# A Nanobody at the Surface of a RelE/ParE Toxin

A tryptophan sits on a strand of a Flavobacterium toxin of the RelE/ParE family, part of a type II toxin-antitoxin system. Its broad indole ring shares a binding site with acidic side chains, hydrophobic neighbours and a loop bearing a phenylalanine. This toxin was the target of a nanobody that was edited stepwise, each candidate being compared with the parent sequence, the best design up to that point. All structures and binding effects described here were computed, and none was measured.

Target sequence: MARRLIWSVESRNSRKNIFDYWNNRNKSKVYSRKQNLLFNTNLKIVVQLPELGKPTFRKDSKFIIISHFEIIYKITPDEIVVLDIWDTRQKPQDFPIK

Starting nanobody: QVQLQESGGGLVQAGGSLRLSCAASGRSISLFVMGWFRQAPGKEREFVTAIGPEGDSPNYADSVKGRFTISRDNAKNTAYLQMNSLKPEDTAVYYCAGGFSIETRSPSDYRYWGQGTQVTVSS

Computed backbone of the complex, before any changes:
């Protein structure tokens, strides 16, 4: 039985801010919709094989790289919890500071 | 997505002290390993020190052990490097870096980098 995929409050905010940034820069939602699909596809793989992620200092957590995004997630017996997403191509001044 | 900005560099006499800060903006660094690297002219960027996300497991290059102390204040979204007993050999541009990797000693372990701050130690 596969673990349930959960997005933390922080990771949902990060995803929204990433999409807002790229939608505004591109004047289109096409890129963000494509990236969201890529996130969902790769996170389904993580649910099945969570130990394929790269190790972190947190023993209960791993991270993966998808395109120019890094996603850190926590592994529990019943859940994969996405803790945050980092976009390696944004400048902070192009993005609301939170 | 995160911007790292070093400050606190400058000119100091040998034997003196400096405290570098690495202020992060845009995102919290509470999940990051934070590291410091330095690069002297004509040399490769070399590891100085790193610290885990909870202020845990600090480790140091042999050349700075006992003289330098890394710390962080996640509430202020800032990492610090206290440098004591400075030597002319410590002259370099100092960079802070952030990443998720458990490995901490290579530049390739980090995704996010500051612009650097110059530290110059005179005789």
């Amino acid at each position: 039985m596969a673990r349930r995929l959960i997005w933390s409050v922080e990771s949902r905010n990060s995803r929204k801010n990433i999409f807002d940034y790229w939608n505004n820069r591109n004047k289109s939602k096409v890129y963000s919709r494509k990236q969201n699909l890529l996130f969902n596809t790769n996170l389904k793989i993580v649910v099945q094989l969570p130990e394929l992620g790269k190790p972190t200092f947190r023993k209960d957590s791993k991270f993966i790289i998808i395109s120019h995004f890094e996603i850190i997630y926590k592994i529990t017996p019943d859940e994969i919890v996405v803790l945050d997403i980092w976009d390696t191509r944004q400048k902070p001044q192009d993005f609301p500071i939170k | 997505q995160v911007q790292l900005q070093e400050s606190g560099g400058g000119l100091v006499q040998a034997g003196g002290s400096l405290r570098l800060s690495c202020a992060a903006s845009g995102r919290s660094i509470s999940l990051f390993v934070m590291g410091w690297f330095r690069q002297a002219p004509g040399k490769e960027r070399e590891f100085v020190t790193a610290i885990g996300p909870e202020g845990d497991s600090p480790n140091y290059a042999d050349s700075v052990k006992g003289r330098f102390t890394i710390s962080r204040d996640n509430a202020k979204n800032t990492a610090y490097l206290q440098m004591n007993s400075l030597k002319p050999e410590d002259t370099a541009v100092y960079y802070c870096a952030g990443g998720f990797s458990i490995e901490t000693r290579s530049p390739s372990d980090y995704r996010y980098w500051g612009q650097g701050t110059q530290v110059t130690v005179s005789s």

Residues are numbered sequentially along each chain, without an antibody numbering scheme. In the starting model, binder Val2, Arg27, Phe32, Phe100 and Tyr112 gathered around that tryptophan, target Trp86. Binder Val33, Pro53, Ser57 and Thr104 met the target's loop at Phe57.

## 1. Phe32 to Pro

For the binder carrying Phe32 to Pro in CDR1, predicted association was strongly disfavored relative to the parent sequence. The phenylalanine had rested against target Trp86, whereas the candidate could not be placed reliably. Proline removed an aromatic surface and may also have distorted the loop.

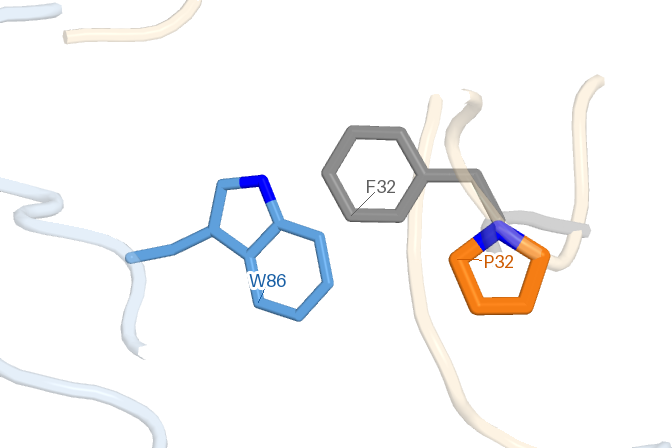
Phe32 to Pro beside target Trp86, with the old side chain gray, the new one orange and the target blue. These views use one predicted model apiece and draw its polar contacts as dashes; a bond that most other predictions lack is treated as absent in the text.

## 2. Phe100 to Leu and Thr104 to Lys

The computed outcome of Phe100 to Leu with Thr104 to Lys, both in CDR3, was a loss of binding. Binder Phe100 had lain against target Phe63, Glu70, Ile72 and Trp86, and binder Thr104 against target Phe57. No dependable model of the new complex emerged, and the loss could not be assigned to either edit.

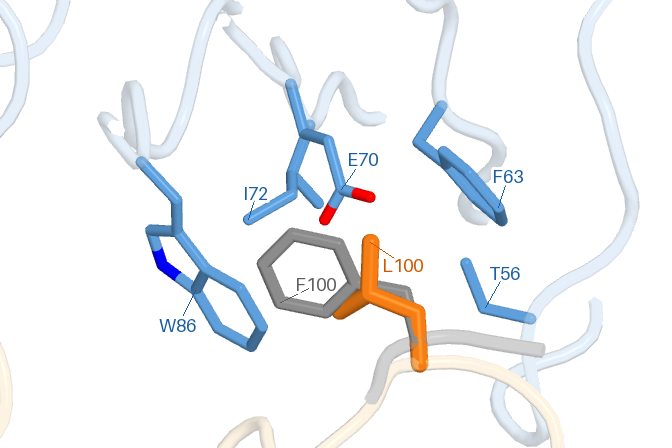
Phe100 to Leu among target Phe63, Glu70, Ile72 and Trp86.

## 3. Ser28 to Asn and Phe100 to Val

Predicted binding by the Ser28 to Asn, Phe100 to Val variant resembled that of the parent sequence. In CDR1, position 28 gave up only a glancing contact with target Trp86. Valine kept target Phe63 and Trp86 but no longer reached Glu70 or Ile72, while binder Leu31 gained target Leu83, perhaps in compensation. Neither edit was kept.

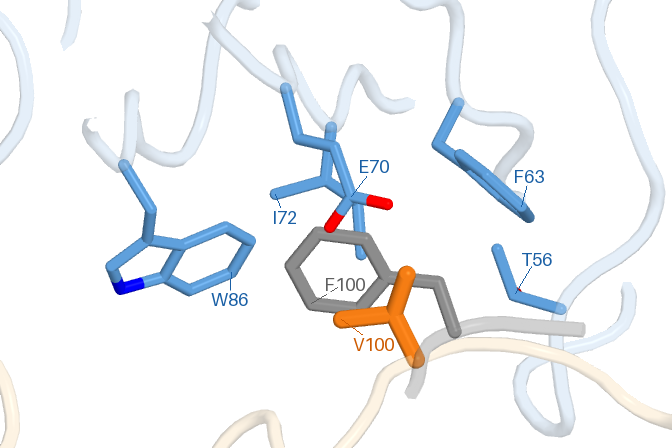
Phe100 to Val with target Phe63, Glu70, Ile72 and Trp86.

## 4. Ile102 to Ala and Arg111 to Met

The CDR3 edits Ile102 to Ala and Arg111 to Met gave what was predicted to be a better binder. Alanine still lay against target Pro55 and Thr56 and added a backbone-to-backbone hydrogen bond with Pro55, possibly because a smaller side chain let the chains approach. Methionine lost arginine's salt bridge to target Glu70 but stayed against Glu70 and Thr88. Binder Tyr112 also gained a hydrogen bond to the backbone of target Asp87. Both edits were carried forward, their separate contributions unknown.

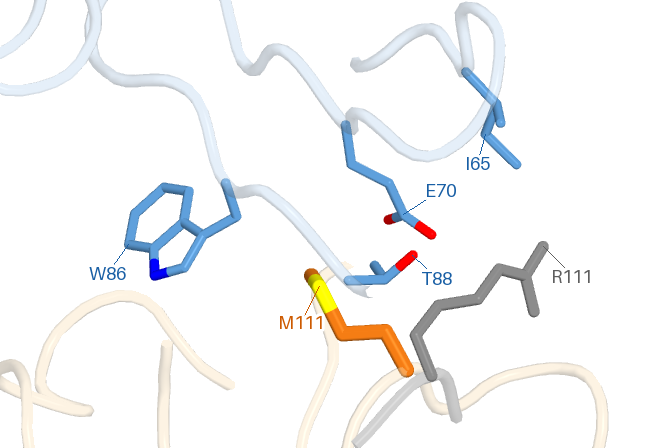
Arg111 to Met near target Ile65, Glu70, Trp86 and Thr88.

## 5. Leu31 to Ile and Ala102 to Ser

Leu31 to Ile with Ala102 to Ser weakened modelled binding relative to the new parent sequence. Position 31 in CDR1 only grazed the target before and after. Serine remained against target Pro55 and Thr56 without the backbone hydrogen bond. Binder Arg27 traded packing against target Trp86 for Glu10 and Asp84, and binder Gln1 left target Asp87 and Gln90. Either edit could have been responsible.

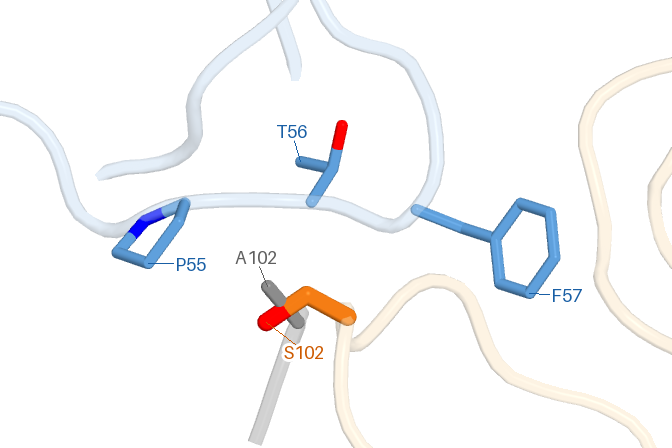
Ala102 to Ser beside target Pro55, Thr56 and Phe57.

## 6. Arg27 to Met

For the binder carrying Arg27 to Met in CDR1, computed association was disfavored. Arginine had formed a salt bridge with target Asp84, hydrogen-bonded to Ser14 and the Ile85 backbone, and leaned on Trp86. Methionine, whose side chain has neither charge nor hydrogen-bond donors, merely brushed Trp86. The binder shifted and its Ala102 lost the bond to target Pro55, suggesting that arginine helped position the whole interface.

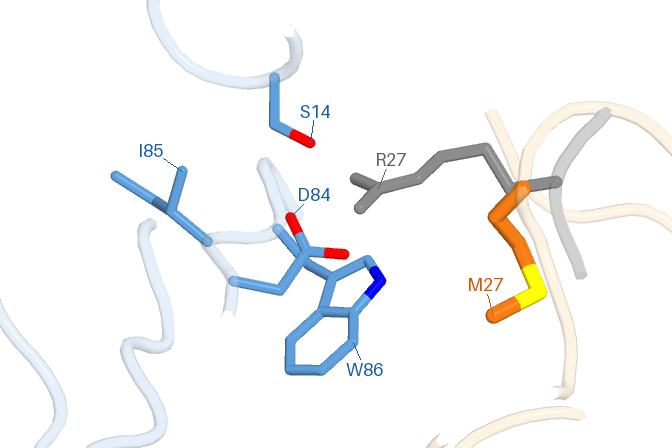
Arg27 to Met with target Ser14, Asp84, Ile85 and Trp86.

## 7. Arg27 to Tyr and Ser101 to Gly

The predicted outcome of Arg27 to Tyr with Ser101 to Gly was a loss of binding. Tyrosine hydrogen-bonded to target Asp84 and lay against Trp86, but lacked the salt bridge and the bonds to Ser14 and Ile85. Position 101 in CDR3 made only faint contacts in either form. The thinner polar network was a plausible cause, although glycine may also have loosened its loop.

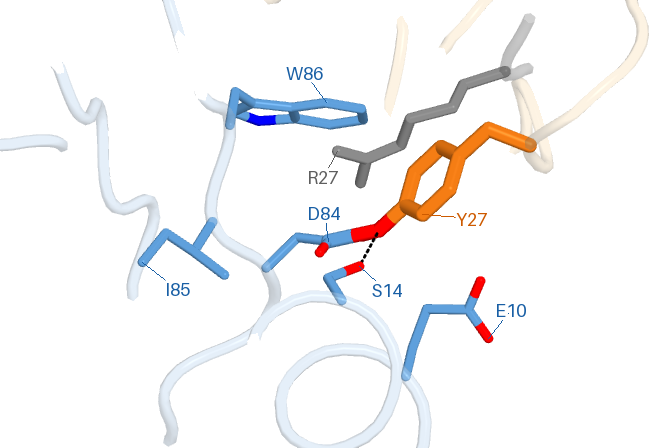
Arg27 to Tyr with target Glu10, Ser14, Asp84, Ile85 and Trp86.

## 8. Asp56 to Thr and Ser57 to Glu

Modelled binding by the Asp56 to Thr, Ser57 to Glu variant resembled that of the parent sequence, which was retained. In CDR2, threonine lost a marginal contact with target Phe57, while glutamate met that ring as serine had. Moving the negative charge along the loop created no salt bridge.

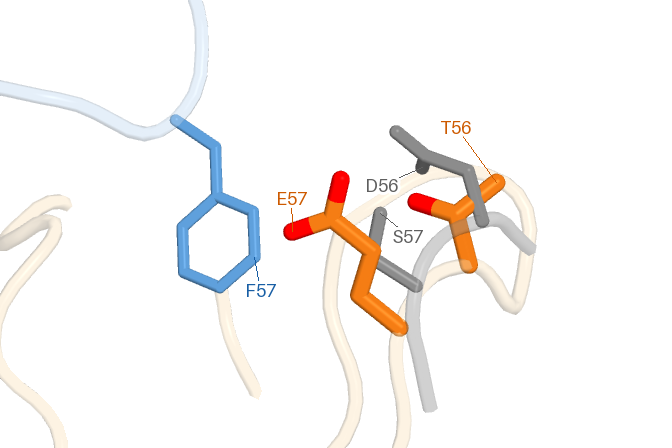
Binder edits Asp56 to Thr and Ser57 to Glu beside target Phe57.

## 9. Phe32 to Tyr and Phe100 to Tyr

Phe32 to Tyr with Phe100 to Tyr was, by prediction, probably a neutral change. Binder Tyr32 exchanged packing against target Trp86 for a hydrogen bond to Asp84, and binder Tyr100 bonded to target Glu70 and the Phe57 backbone. The binder shifted, however, and its Arg27 lost the bond to target Ile85 while its Gln1 lost target Asp87 and Gln90. Gains and losses apparently balanced, and neither edit was kept.

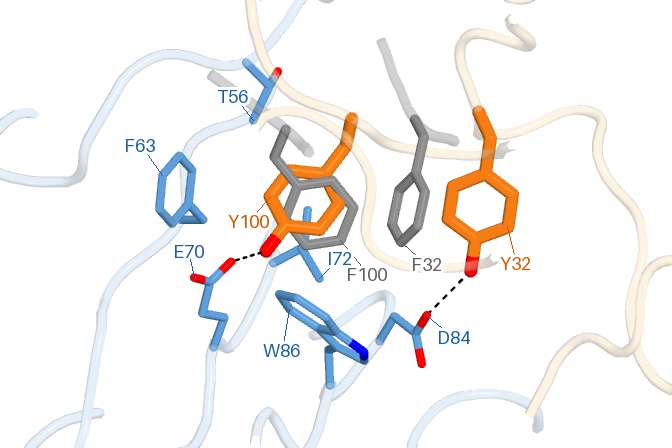
Phe32 to Tyr and Phe100 to Tyr among target Phe63, Glu70, Ile72, Asp84 and Trp86.

## 10. Leu31 to Tyr and Pro53 to Val

Leu31 to Tyr with Pro53 to Val greatly weakened predicted binding. Binder Leu31 had skimmed target Arg58 and Asp84, and Pro53 in CDR2 had rested on target Phe57. The candidate's placement was too uncertain for contacts to explain the loss. Crowding by tyrosine and the removal of proline's backbone restraint were both possibilities.

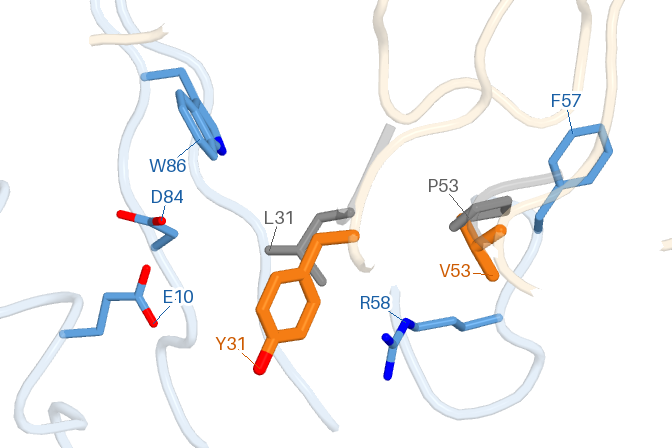
Leu31 to Tyr and Pro53 to Val with target Phe57, Arg58, Asp84 and Trp86.

## 11. Phe32 to Tyr

For the binder carrying Phe32 to Tyr alone, predicted association was on par with the parent sequence. Tyrosine again left target Trp86 for a hydrogen bond to Asp84, and the binder shifted with the same losses at its Gln1 and Arg27. This edit thus sufficed for that rearrangement, in which the new bond seemed only to repay what it displaced. It was not adopted.

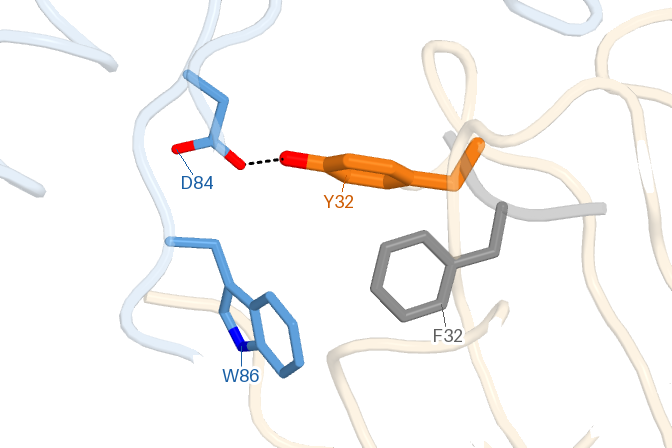
Phe32 to Tyr near target Asp84 and Trp86.

## 12. Asp109 to Gly

The computed outcome of Asp109 to Gly in CDR3 was a gain in binding. Neither residue touched the target consistently, so contacts did not explain the result. Glycine's backbone freedom or the removal of a negative charge may have acted indirectly. The edit joined the parent sequence.

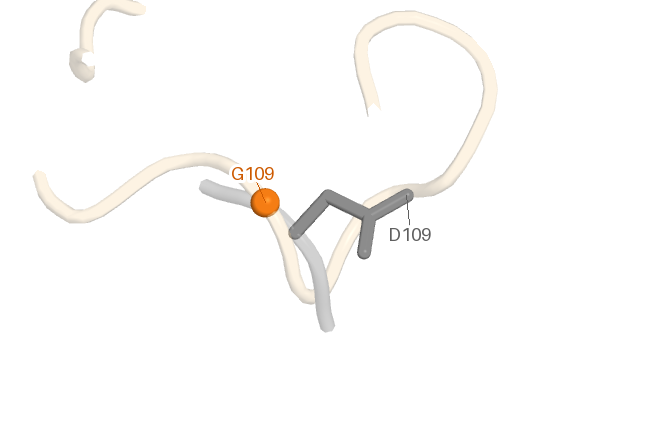
Asp109 to Gly, with no target residue close enough to be drawn.

## 13. Phe100 to Leu

Predicted binding by the Phe100 to Leu variant far surpassed that of the parent sequence, and the edit was carried forward. Leucine kept the packing against target Phe63, Ile72 and Trp86, though not the backbone hydrogen bond that phenylalanine made to target Phe57 in this parent. Binder Ala102 gained contact with that same Phe57.

Leucine may have fitted this hydrophobic patch more easily than an aromatic ring while reaching farther than valine, but the contact changes were modest for so large a gain. The loss in candidate 2 therefore pointed to Thr104 to Lys or to the different parent sequence.

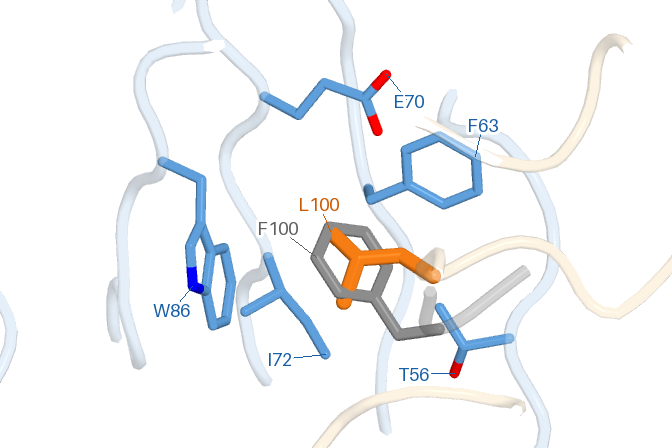
Phe100 to Leu with target Thr56, Phe63, Glu70, Ile72 and Trp86.

## 14. Ser28 to Asp

Ser28 to Asp was probably neutral for modelled binding and was not kept. This CDR1 position had no lasting contact with the target before or after, so the added charge presumably found little to attract or repel.

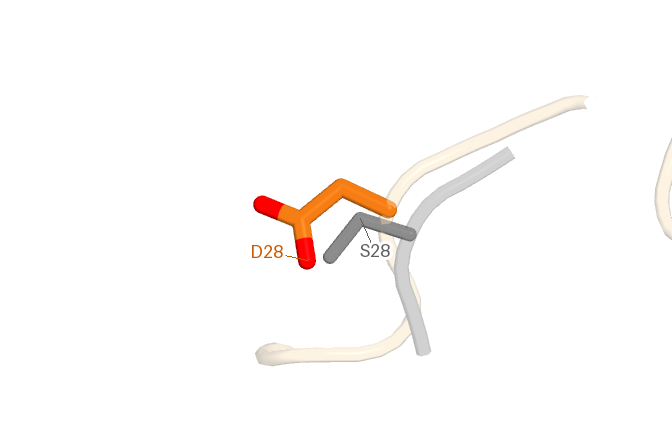
Ser28 to Asp, with no target residue near enough to appear.

## 15. Ser57 to Ala

Ser57 to Ala left predicted binding essentially unchanged, and the parent sequence stood. Alanine met target Phe57 as serine and glutamate had, suggesting that this CDR2 contact needed neither a hydroxyl group nor a particular side-chain length.

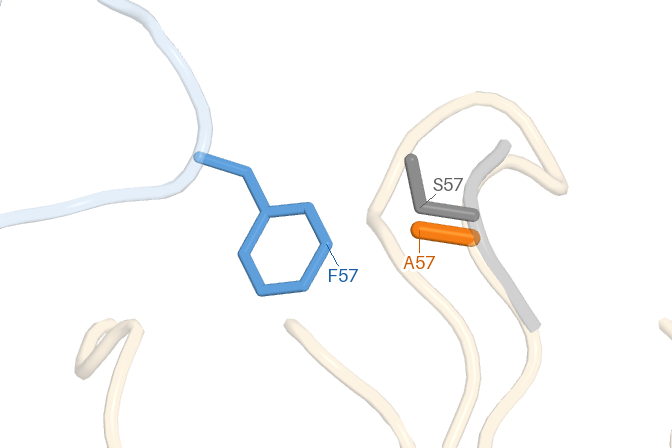
The binder's Ser57 to Ala edit beside target Phe57.

## 16. Phe32 to Ser

For the binder carrying Phe32 to Ser, computed association was strongly disfavored. Serine still touched target Trp86, but binder Leu31 lost that ring, binder Gln1 lost target Ile18, and binder Ala102 lost target Phe57. A new salt bridge from binder Glu54 to target Arg58 did not compensate. With tyrosine tolerated and both proline and serine costly, position 32 appeared to need aromatic bulk.

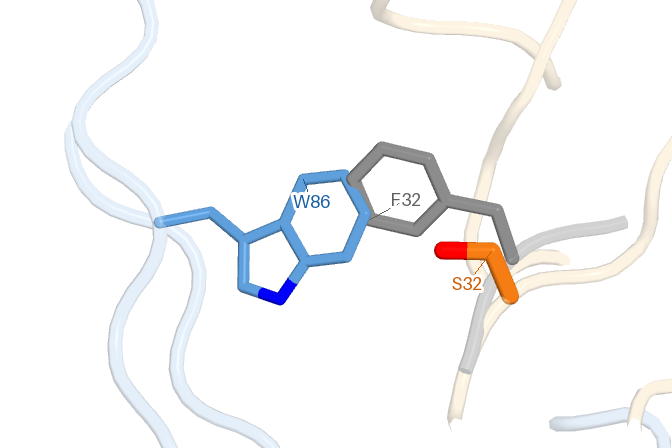
Phe32 to Ser beside target Trp86.

## The final design and the target's preferences

The best design was candidate 13, which carried Phe100 to Leu, Ile102 to Ala, Asp109 to Gly and Arg111 to Met. Its interface was modelled with confidence, and it was predicted to bind far better than the starting nanobody.

Final sequence: QVQLQESGGGLVQAGGSLRLSCAASGRSISLFVMGWFRQAPGKEREFVTAIGPEGDSPNYADSVKGRFTISRDNAKNTAYLQMNSLKPEDTAVYYCAGGLSAETRSPSGYMYWGQGTQVTVSS

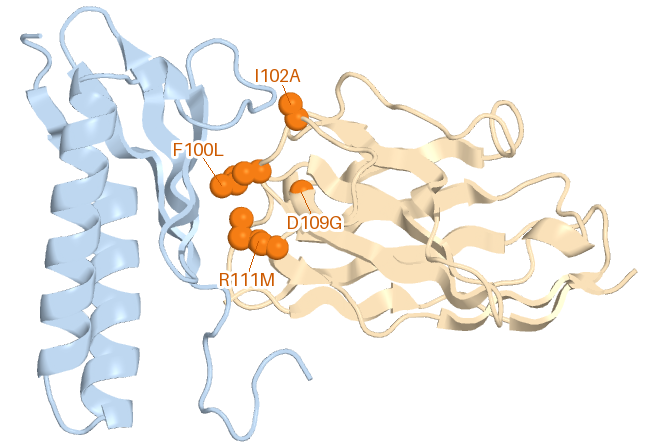
The whole final complex, with the target pale blue, the binder pale orange and the side chains that differ from the start as orange spheres.

The predictions favored a binder that surrounded target Trp86 with hydrophobic surface and secured the polar groups beside it. In CDR1, that meant arginine at position 27, reaching target Ser14, Asp84 and Ile85, and an aromatic ring at 32. In CDR3, it meant leucine at 100 against target Phe63, Ile72 and Trp86, and glycine at 109, away from direct contact. Alanine at 102, backbone-bonded to target Pro55, and methionine at 111 were favored as a pair. Binder Tyr112 also engaged target Trp86 and Asp87 but was never varied.

Binder positions 28, 56 and 57 tolerated the edits tried, and new hydrogen bonds from tyrosine at 32 or 100 brought no net predicted benefit. The predictions argued against replacing Arg27 with an uncharged residue or putting proline or serine at 32. They also disfavored serine at 102, lysine at 104, valine at 53, and isoleucine or tyrosine at 31, though less certainly, since each was tried only alongside another edit.